Biochemist: The target is a cupin from the Terrabacteria group: MSEPRLTRRGDSTELSERALRAALSSEGLAPYAWGNPPGDAYPPHRHAFSKILVCVAGSIRIDLVDIGTSIDLAPGDRLDLPAGILHVASVGAEGVTCLEAHRNH

The starting design is an 88-residue minibinder: NLSDEEIKEEVRKEVVKILKEKLGQVKSIKVYETSAGISPYSPGRPEKGRPFYEIVIQFSKNDALVIPAFSKEELEEILEFIEKLLKQ

Predicted complex (target, then binder):
């Protein structure tokens, strides 16, 4: 994948962490969880791997710095983020729990 | 999906690309062991799929490259690769 891809929650998506993990695992991914309290942020950075991020609870904003776009993830939303894309992450007012997995193609 | 070797090659290509662009701007290189509970970019408990190590190459307060490693051997291979690139 060469550009970020946002996939909003579908009607049939069960929002439990267990269900979201199962969906990612069915794609052959190895998801792991992380989370932050309100007010946390990740400074500008980029990854050497493409990653997939799924919001499970709360919310998180991803600012794609060089592209000039902001994406707010709510429970069930997914972002496929290519390697090398500079971004800032800001945790929402209720904190966040996310599932993340690494993928290149 | 890519095989493990194809994924390693894609990571190497990305590291080469970024370091060639920012070689003279490397301010620090730090290694974090996530099993010790220290993870600036994936805080949480150890579990399958989580990198055991994160290498952070800081270029400025506004740019860093984060490279995951899933074993001590992989970490050492990546660090050796980075050192070779820095020596040109």
């Amino acid at each position: 994948m060469s550009e970020p891809r946002l996939t909003r929650r579908g009607d049939s998506t069960e929002l439990s962490e267990r269900a979201l993990r199962a969906a990612l695992s069915s794609e052959g991914l190895a998801p792991y969880a992380w989370g932050n309290p309100p007010g946390d942020a990740y400074p500008p950075h980029r990854h050497a791997f493409s990653k997939i991020l799924v919001c499970v609870a709360g919310s998180i904003r991803i600012d794609l710095v060089d592209i000039g776009t902001s994406i707010d993830l709510a429970p069930g939303d997914r972002l496929d983020l290519p390697a090398g894309i500079l971004h800032v992450a800001s945790v929402g007012a209720e904190g966040v729990t996310c599932l993340e997995a690494h993928r290149n193609h | 999906n890519l095989s493990d070797e194809e994924i390693k090659e894609e990571v190497r290509k990305e590291v080469v690309k970024i370091l060639k662009e920012k070689l003279g701007q490397v301010k620090s290189i730090k290694v974090y062991e996530t099993s010790a509970g220290i993870s600036p970019y994936s805080p949480g408990r150890p579990e399958k799929g989580r990198p055991f190590y994160e290498i952070v190459i800081q270029f400025s307060k506004n740019d860093a490259l984060v490279i995951p490693a899933f074993s001590k051997e992989e970490l050492e291979e990546i660090l050796e690769f980075i050192e070779k690139l820095l020596k040109q």

How does it sit?

Structural biologist: Binder strand 3 forms backbone hydrogen bonds with target R46 and A48. Helix 1 lies over target A48, F49 and A83, and a binder loop reaches target Y32 and R21. All structures and outcomes here are computed, not measured. Each mutant is compared with the parent, the best design so far.

Biochemist: What about D4S+I7F? Binder D4 has no steady contact, and I7 rests on target F49.

Structural biologist: It comes out ahead in the prediction and becomes the parent. S4 stays free, while F7 touches target F49 and H102. The larger ring probably suits this aromatic patch, though neither change appears alone.

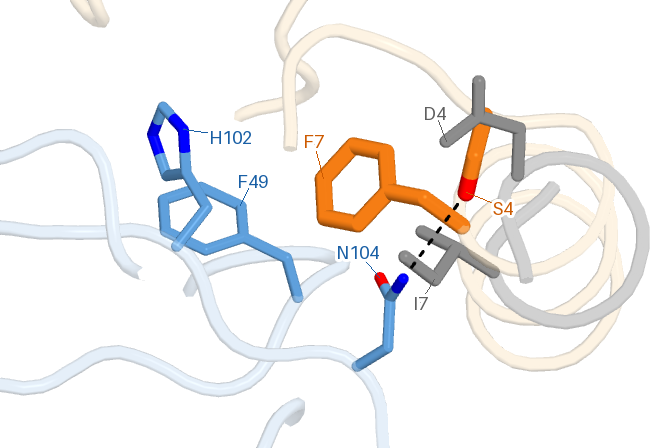
I7F and D4S with target F49, H102 and N104; close-ups show old side chains gray, new ones orange and target residues blue. Here and below, any dashes link polar atoms that lie close in one sampled model; the discussion ignores those that don't recur across predictions.

Biochemist: And S3P+E14T+F70Y? S3 is free, E14 touches target A48 and A83 and hydrogen-bonds to G84's backbone, and F70 meets H102.

Structural biologist: Computed binding holds about level, so the parent stays. T14 loses the G84 bond while Y70 gains one to target H102, possibly an even trade.

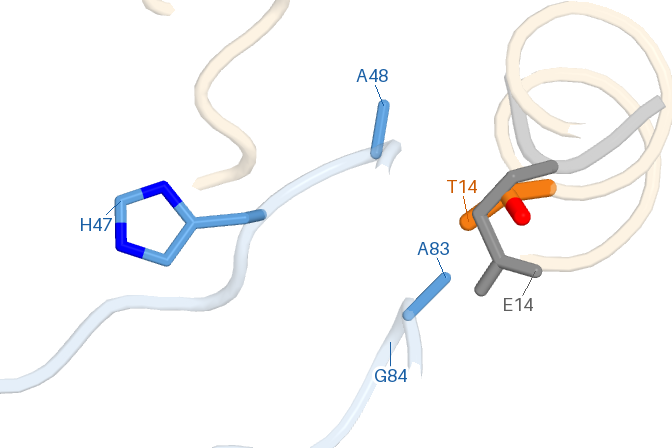
E14T with target H47, A48, A83 and G84.

Biochemist: F7N+A64Y+P68W? F7 covers target F49 and H102, A64 pairs with R46's backbone, and P68 touches F49.

Structural biologist: It falls far behind in the prediction, with no reliable placement on the target. Losing the ring at 7 or crowding the strand could be responsible.

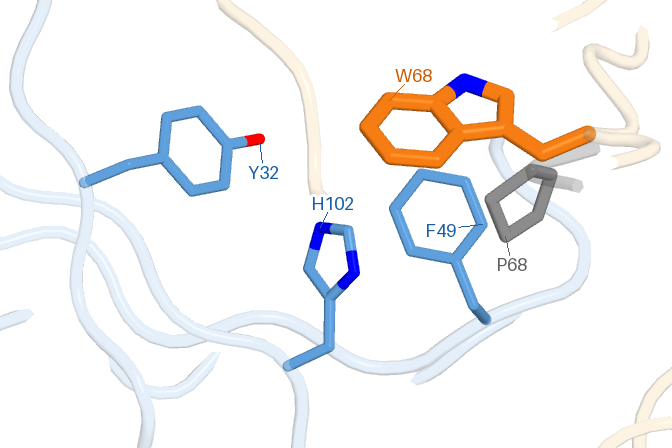
P68W with target Y32, F49 and H102.

Biochemist: How about E10D+P68K+F70Y? These positions lie against target N104, F49 and H102, respectively.

Structural biologist: Computed binding goes down sharply. The binder shifts, and its K68, Y70 and F7 all lose those aromatic partners. A charged lysine may be a poor neighbor for target F49, though the shortened D10 could also matter.

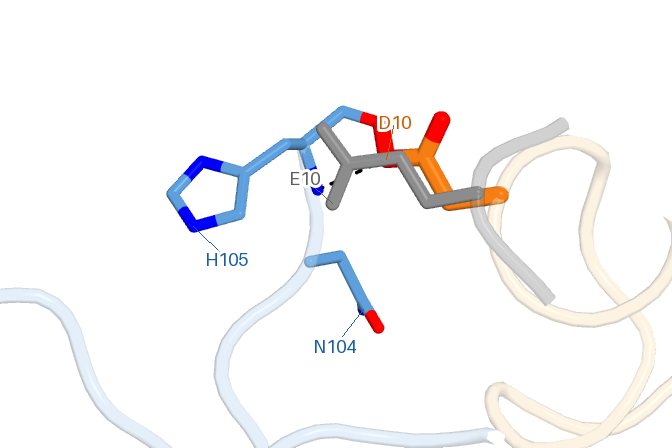
E10D with target N104 and H105.

Biochemist: V11H+A64Q+L65Y? V11 touches target A48, A64 pairs with R46, and L65 lies along R46, H47 and A48.

Structural biologist: This is predicted to diminish binding greatly, and no dependable complex emerges. All three side chains grow, perhaps overfilling the space around the paired backbones.

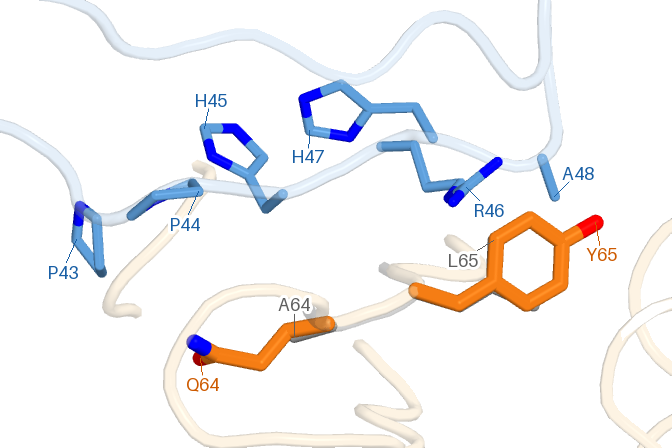
L65Y and A64Q with target P43 through A48.

Biochemist: What happens with E10L+P43Y+G49M? Binder E10 meets target N104, binder P43 meets Y42, and G49 grazes A30, Y32 and H102.

Structural biologist: The mutant comes out behind in the prediction. Y43 adds target N36 and D40, but L10 only brushes its neighbors and binder F70 leaves H102. The extra loop contact apparently fails to compensate.

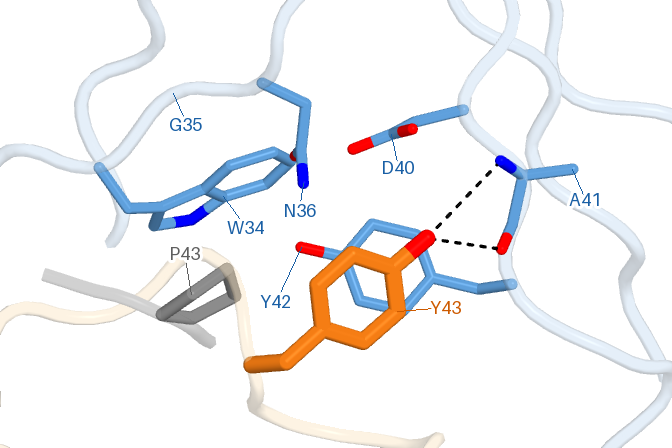
P43Y with target W34, G35, N36, D40, A41 and Y42.

Biochemist: S4Q+F7W+E47D? S4 is free and F7 covers target F49 and H102. E47 forms a salt bridge with R21, touches Y32 and bonds to A33's backbone.

Structural biologist: Computed binding goes down. D47 keeps all three interactions, whereas W7 trades target H102 for N104. The bigger ring may fit less well, but it isn't isolated.

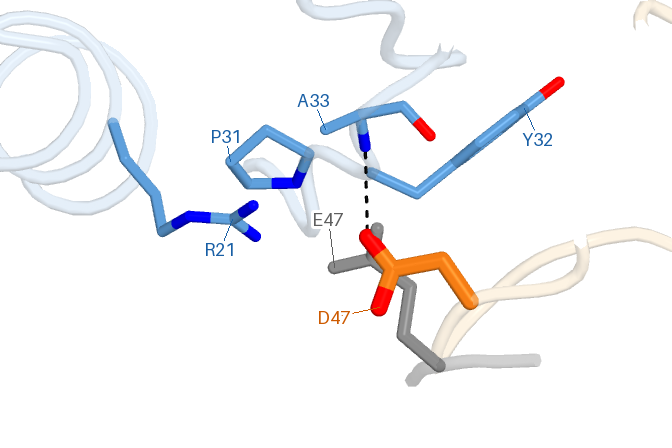
E47D with target R21, P31, Y32 and A33.

Biochemist: And E14N+D63R? E14 contacts target A48, A83 and G84, and D63 forms a salt bridge with R46.

Structural biologist: It lands far behind in the prediction. N14 still touches both alanines, but R63 puts a positive charge beside target R46. Turning attraction into repulsion is the likelier cause.

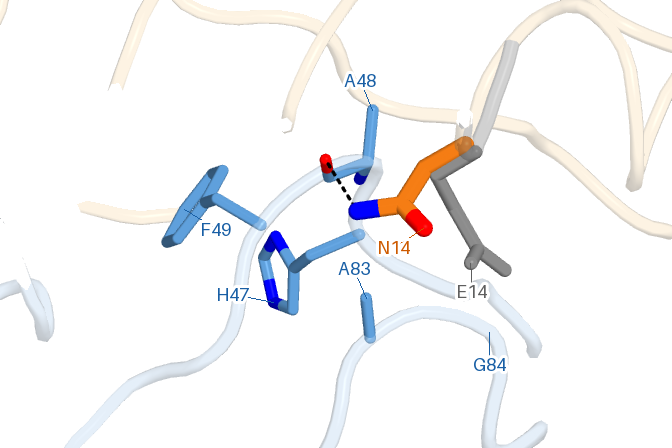
E14N with target H47, A48, F49, A83 and G84.

Biochemist: P43A+N62K? Binder P43 rests on target Y42, and N62 skims P44 and L86.

Structural biologist: Predicted binding is essentially unchanged, and the parent stays. Both new side chains make only glancing contact, suggesting tolerant positions. Binder E10 also gains hydrogen bonds to target S50, without a net benefit.

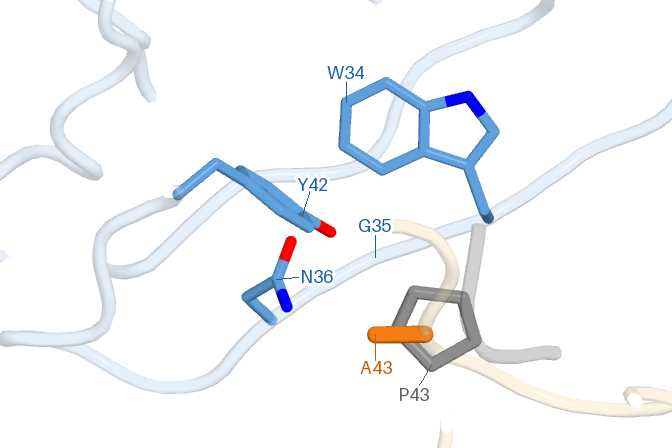
P43A with target W34, G35, N36 and Y42.

Biochemist: What of E14T+G24S+R45S? E14 contacts target A48, A83 and G84, while binder G24 and R45 have no steady partner.

Structural biologist: It is predicted to boost binding, and the new parent carries all three changes. T14 keeps both alanines, S24 is free, and S45 grazes target A33. Binder E10 now touches A83 and bonds to S50. A shorter residue at 14 might let the helix settle, but E14T and the S50 bonds each appeared earlier in level mutants, so the cause remains uncertain.

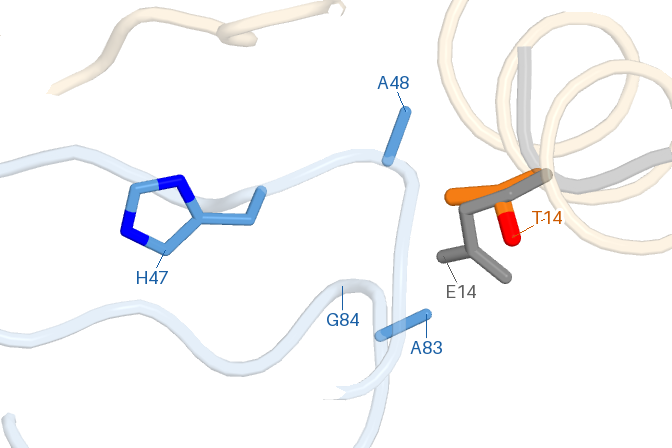
E14T with target H47, A48, A83 and G84.

Biochemist: F7L+K61Q+D63H? In this parent F7 touches target F49, H102, N104 and H105. K61 brushes P44, and D63 meets L86 and pairs its charge with R46.

Structural biologist: Computed binding drops steeply. The binder moves, L7 only grazes target F49, and H63 lacks the salt bridge. Two likely anchors go together, so their shares are unclear.

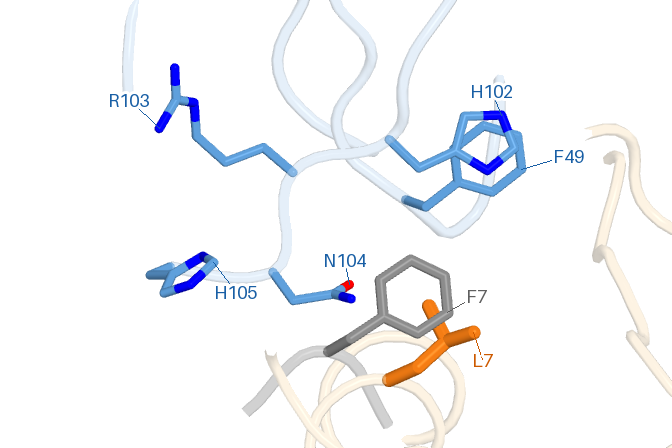
F7L with target F49, H102, R103, N104 and H105.

Biochemist: T14Y+A64V+F70L? T14 sits on target A48 and A83, A64 pairs with R46, and F70 touches H102 and H105.

Structural biologist: The prediction puts it far behind, without a credible binding position. Tyrosine may be too bulky against the alanines. Enlarging binder A64 again accompanies a collapse, though never as the only change.

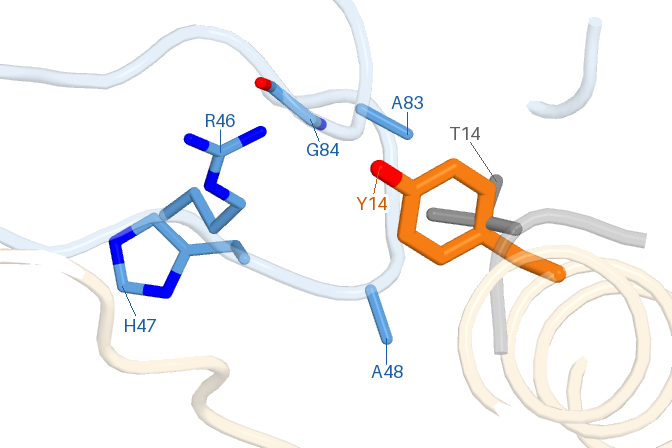
T14Y with target R46, H47, A48, A83 and G84.

Biochemist: How does E10M+S42A fare? E10 touches target F49 and A83 and bonds to S50's side chain and backbone. S42 skims Y32.

Structural biologist: It is predicted to diminish binding. M10 lies against target F49 and S50 but loses the hydrogen bonds, which plausibly explains the decline. Binder F70 also leaves H102.

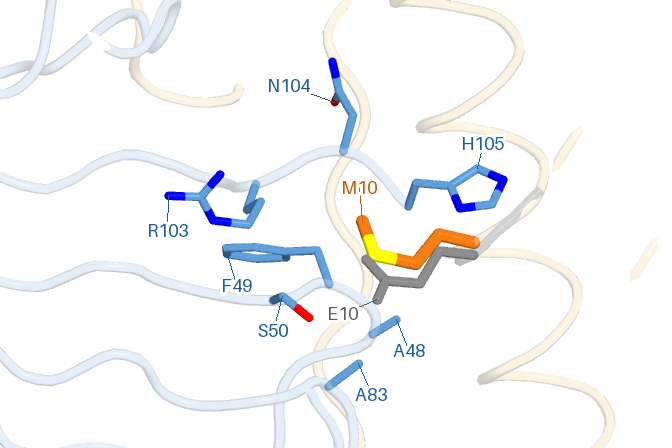
E10M with target A48, F49, S50, A83, R103, N104 and H105.

Biochemist: E10I+Y41I+R50K? E10 bonds to target S50, Y41 lies on target P43 and H45, and R50 touches Y32.

Structural biologist: Here computed binding goes down. K50 keeps target Y32, but I10 touches only N104, and I41 leaves its partners to brush W34 and G35. Either the lost hydrogen bonds or the lost ring could account for it.

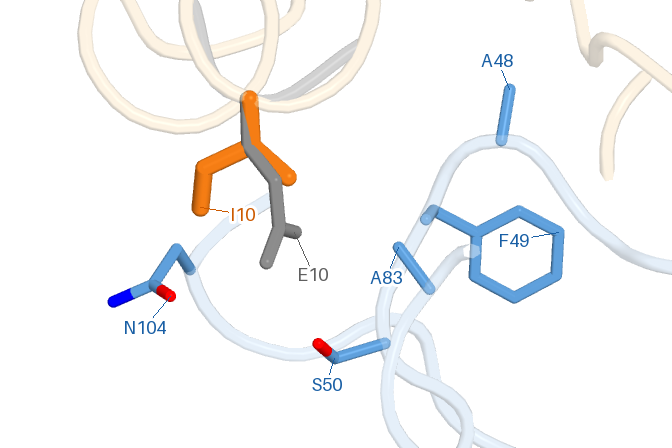
E10I with target A48, F49, S50, A83 and N104.

Biochemist: And Y41H+E47L? Y41 covers target P43 and H45, and E47 engages R21, Y32 and A33.

Structural biologist: That comes out behind in the prediction. H41 retains only target H45. L47 touches Y32 and A33 without the salt bridge or hydrogen bond, and binder P51 loses Y32 and H102. The acid probably helps hold this loop in place.

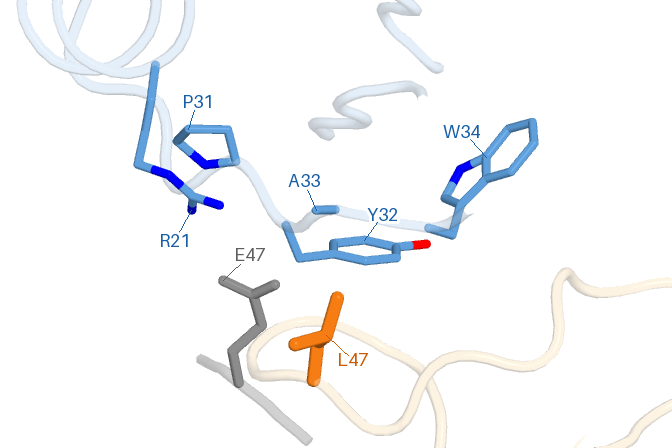
E47L with target R21, P31, Y32, A33 and W34.

Biochemist: G49V+V66T? G49 grazes target A30, Y32 and H102. V66 touches H45 and pairs with the backbone of R46 and A48.

Structural biologist: Computed binding hardly moves, so the parent stands. T66, shaped much like valine, preserves the pairing and adds a hydrogen bond to target H47. V49 has no steady partner, and binder R50 and P51 leave Y32, perhaps offsetting that bond.

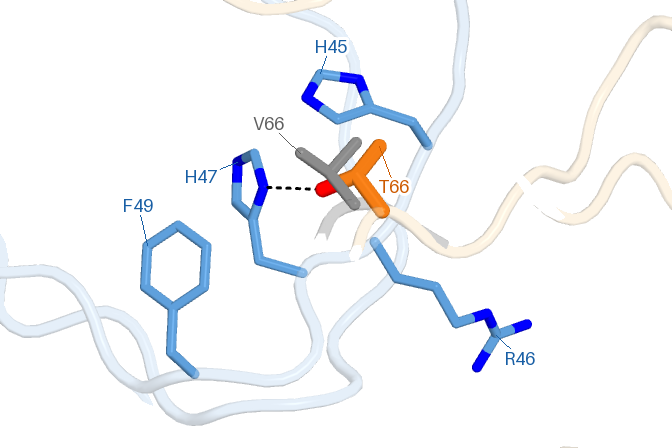
V66T with target H45, R46, H47 and F49.

Biochemist: V11W+T14M? Both old residues touch target A48, and T14 also meets A83.

Structural biologist: A large fall in binding is predicted. The binder shifts, W11 hardly reaches target A48, M14 moves to A83 and G84, and binder E10 loses its S50 bonds. The added bulk probably displaces the helix.

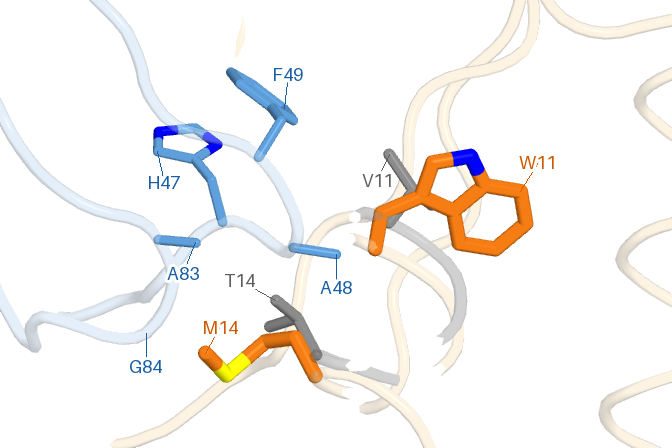
T14M and V11W with target H47, A48, F49, A83 and G84.

Biochemist: Which design is best overall?

Structural biologist: The one carrying D4S+I7F+E14T+G24S+R45S, which comes out ahead of the start with a confidently predicted interface: NLSSEEFKEEVRKTVVKILKEKLSQVKSIKVYETSAGISPYSPGSPEKGRPFYEIVIQFSKNDALVIPAFSKEELEEILEFIEKLLKQ

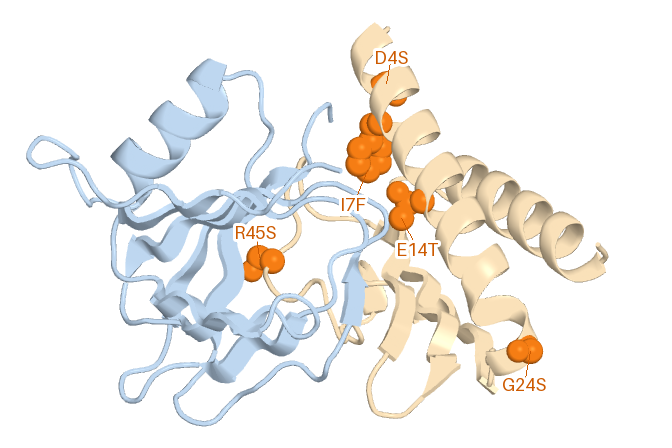
The whole final complex, with the target pale blue, the binder pale orange and side chains that differ from the start as orange spheres.

Biochemist: So what does this target want from a binder?

Structural biologist: Every mutant combines changes, so single positions are inferences. The predictions favor a strand paired with target R46 and A48, with alanine at binder 64 and valine or threonine at 66. On the helix, they favor phenylalanine at 7 against target F49 and H102, glutamate at 10 near S50, and compact residues at 11 and 14 over A48.

They also favor acids at binder 63 and 47, facing target R46 and R21, tyrosine at 41 against target P43 and H45, and proline at 68 beside F49. Binder 43 and 62 seem more forgiving. The things to avoid are bulk at 11, 14 and 64, hydrophobic replacements for the acids at 10 and 47, and a positive charge at 63.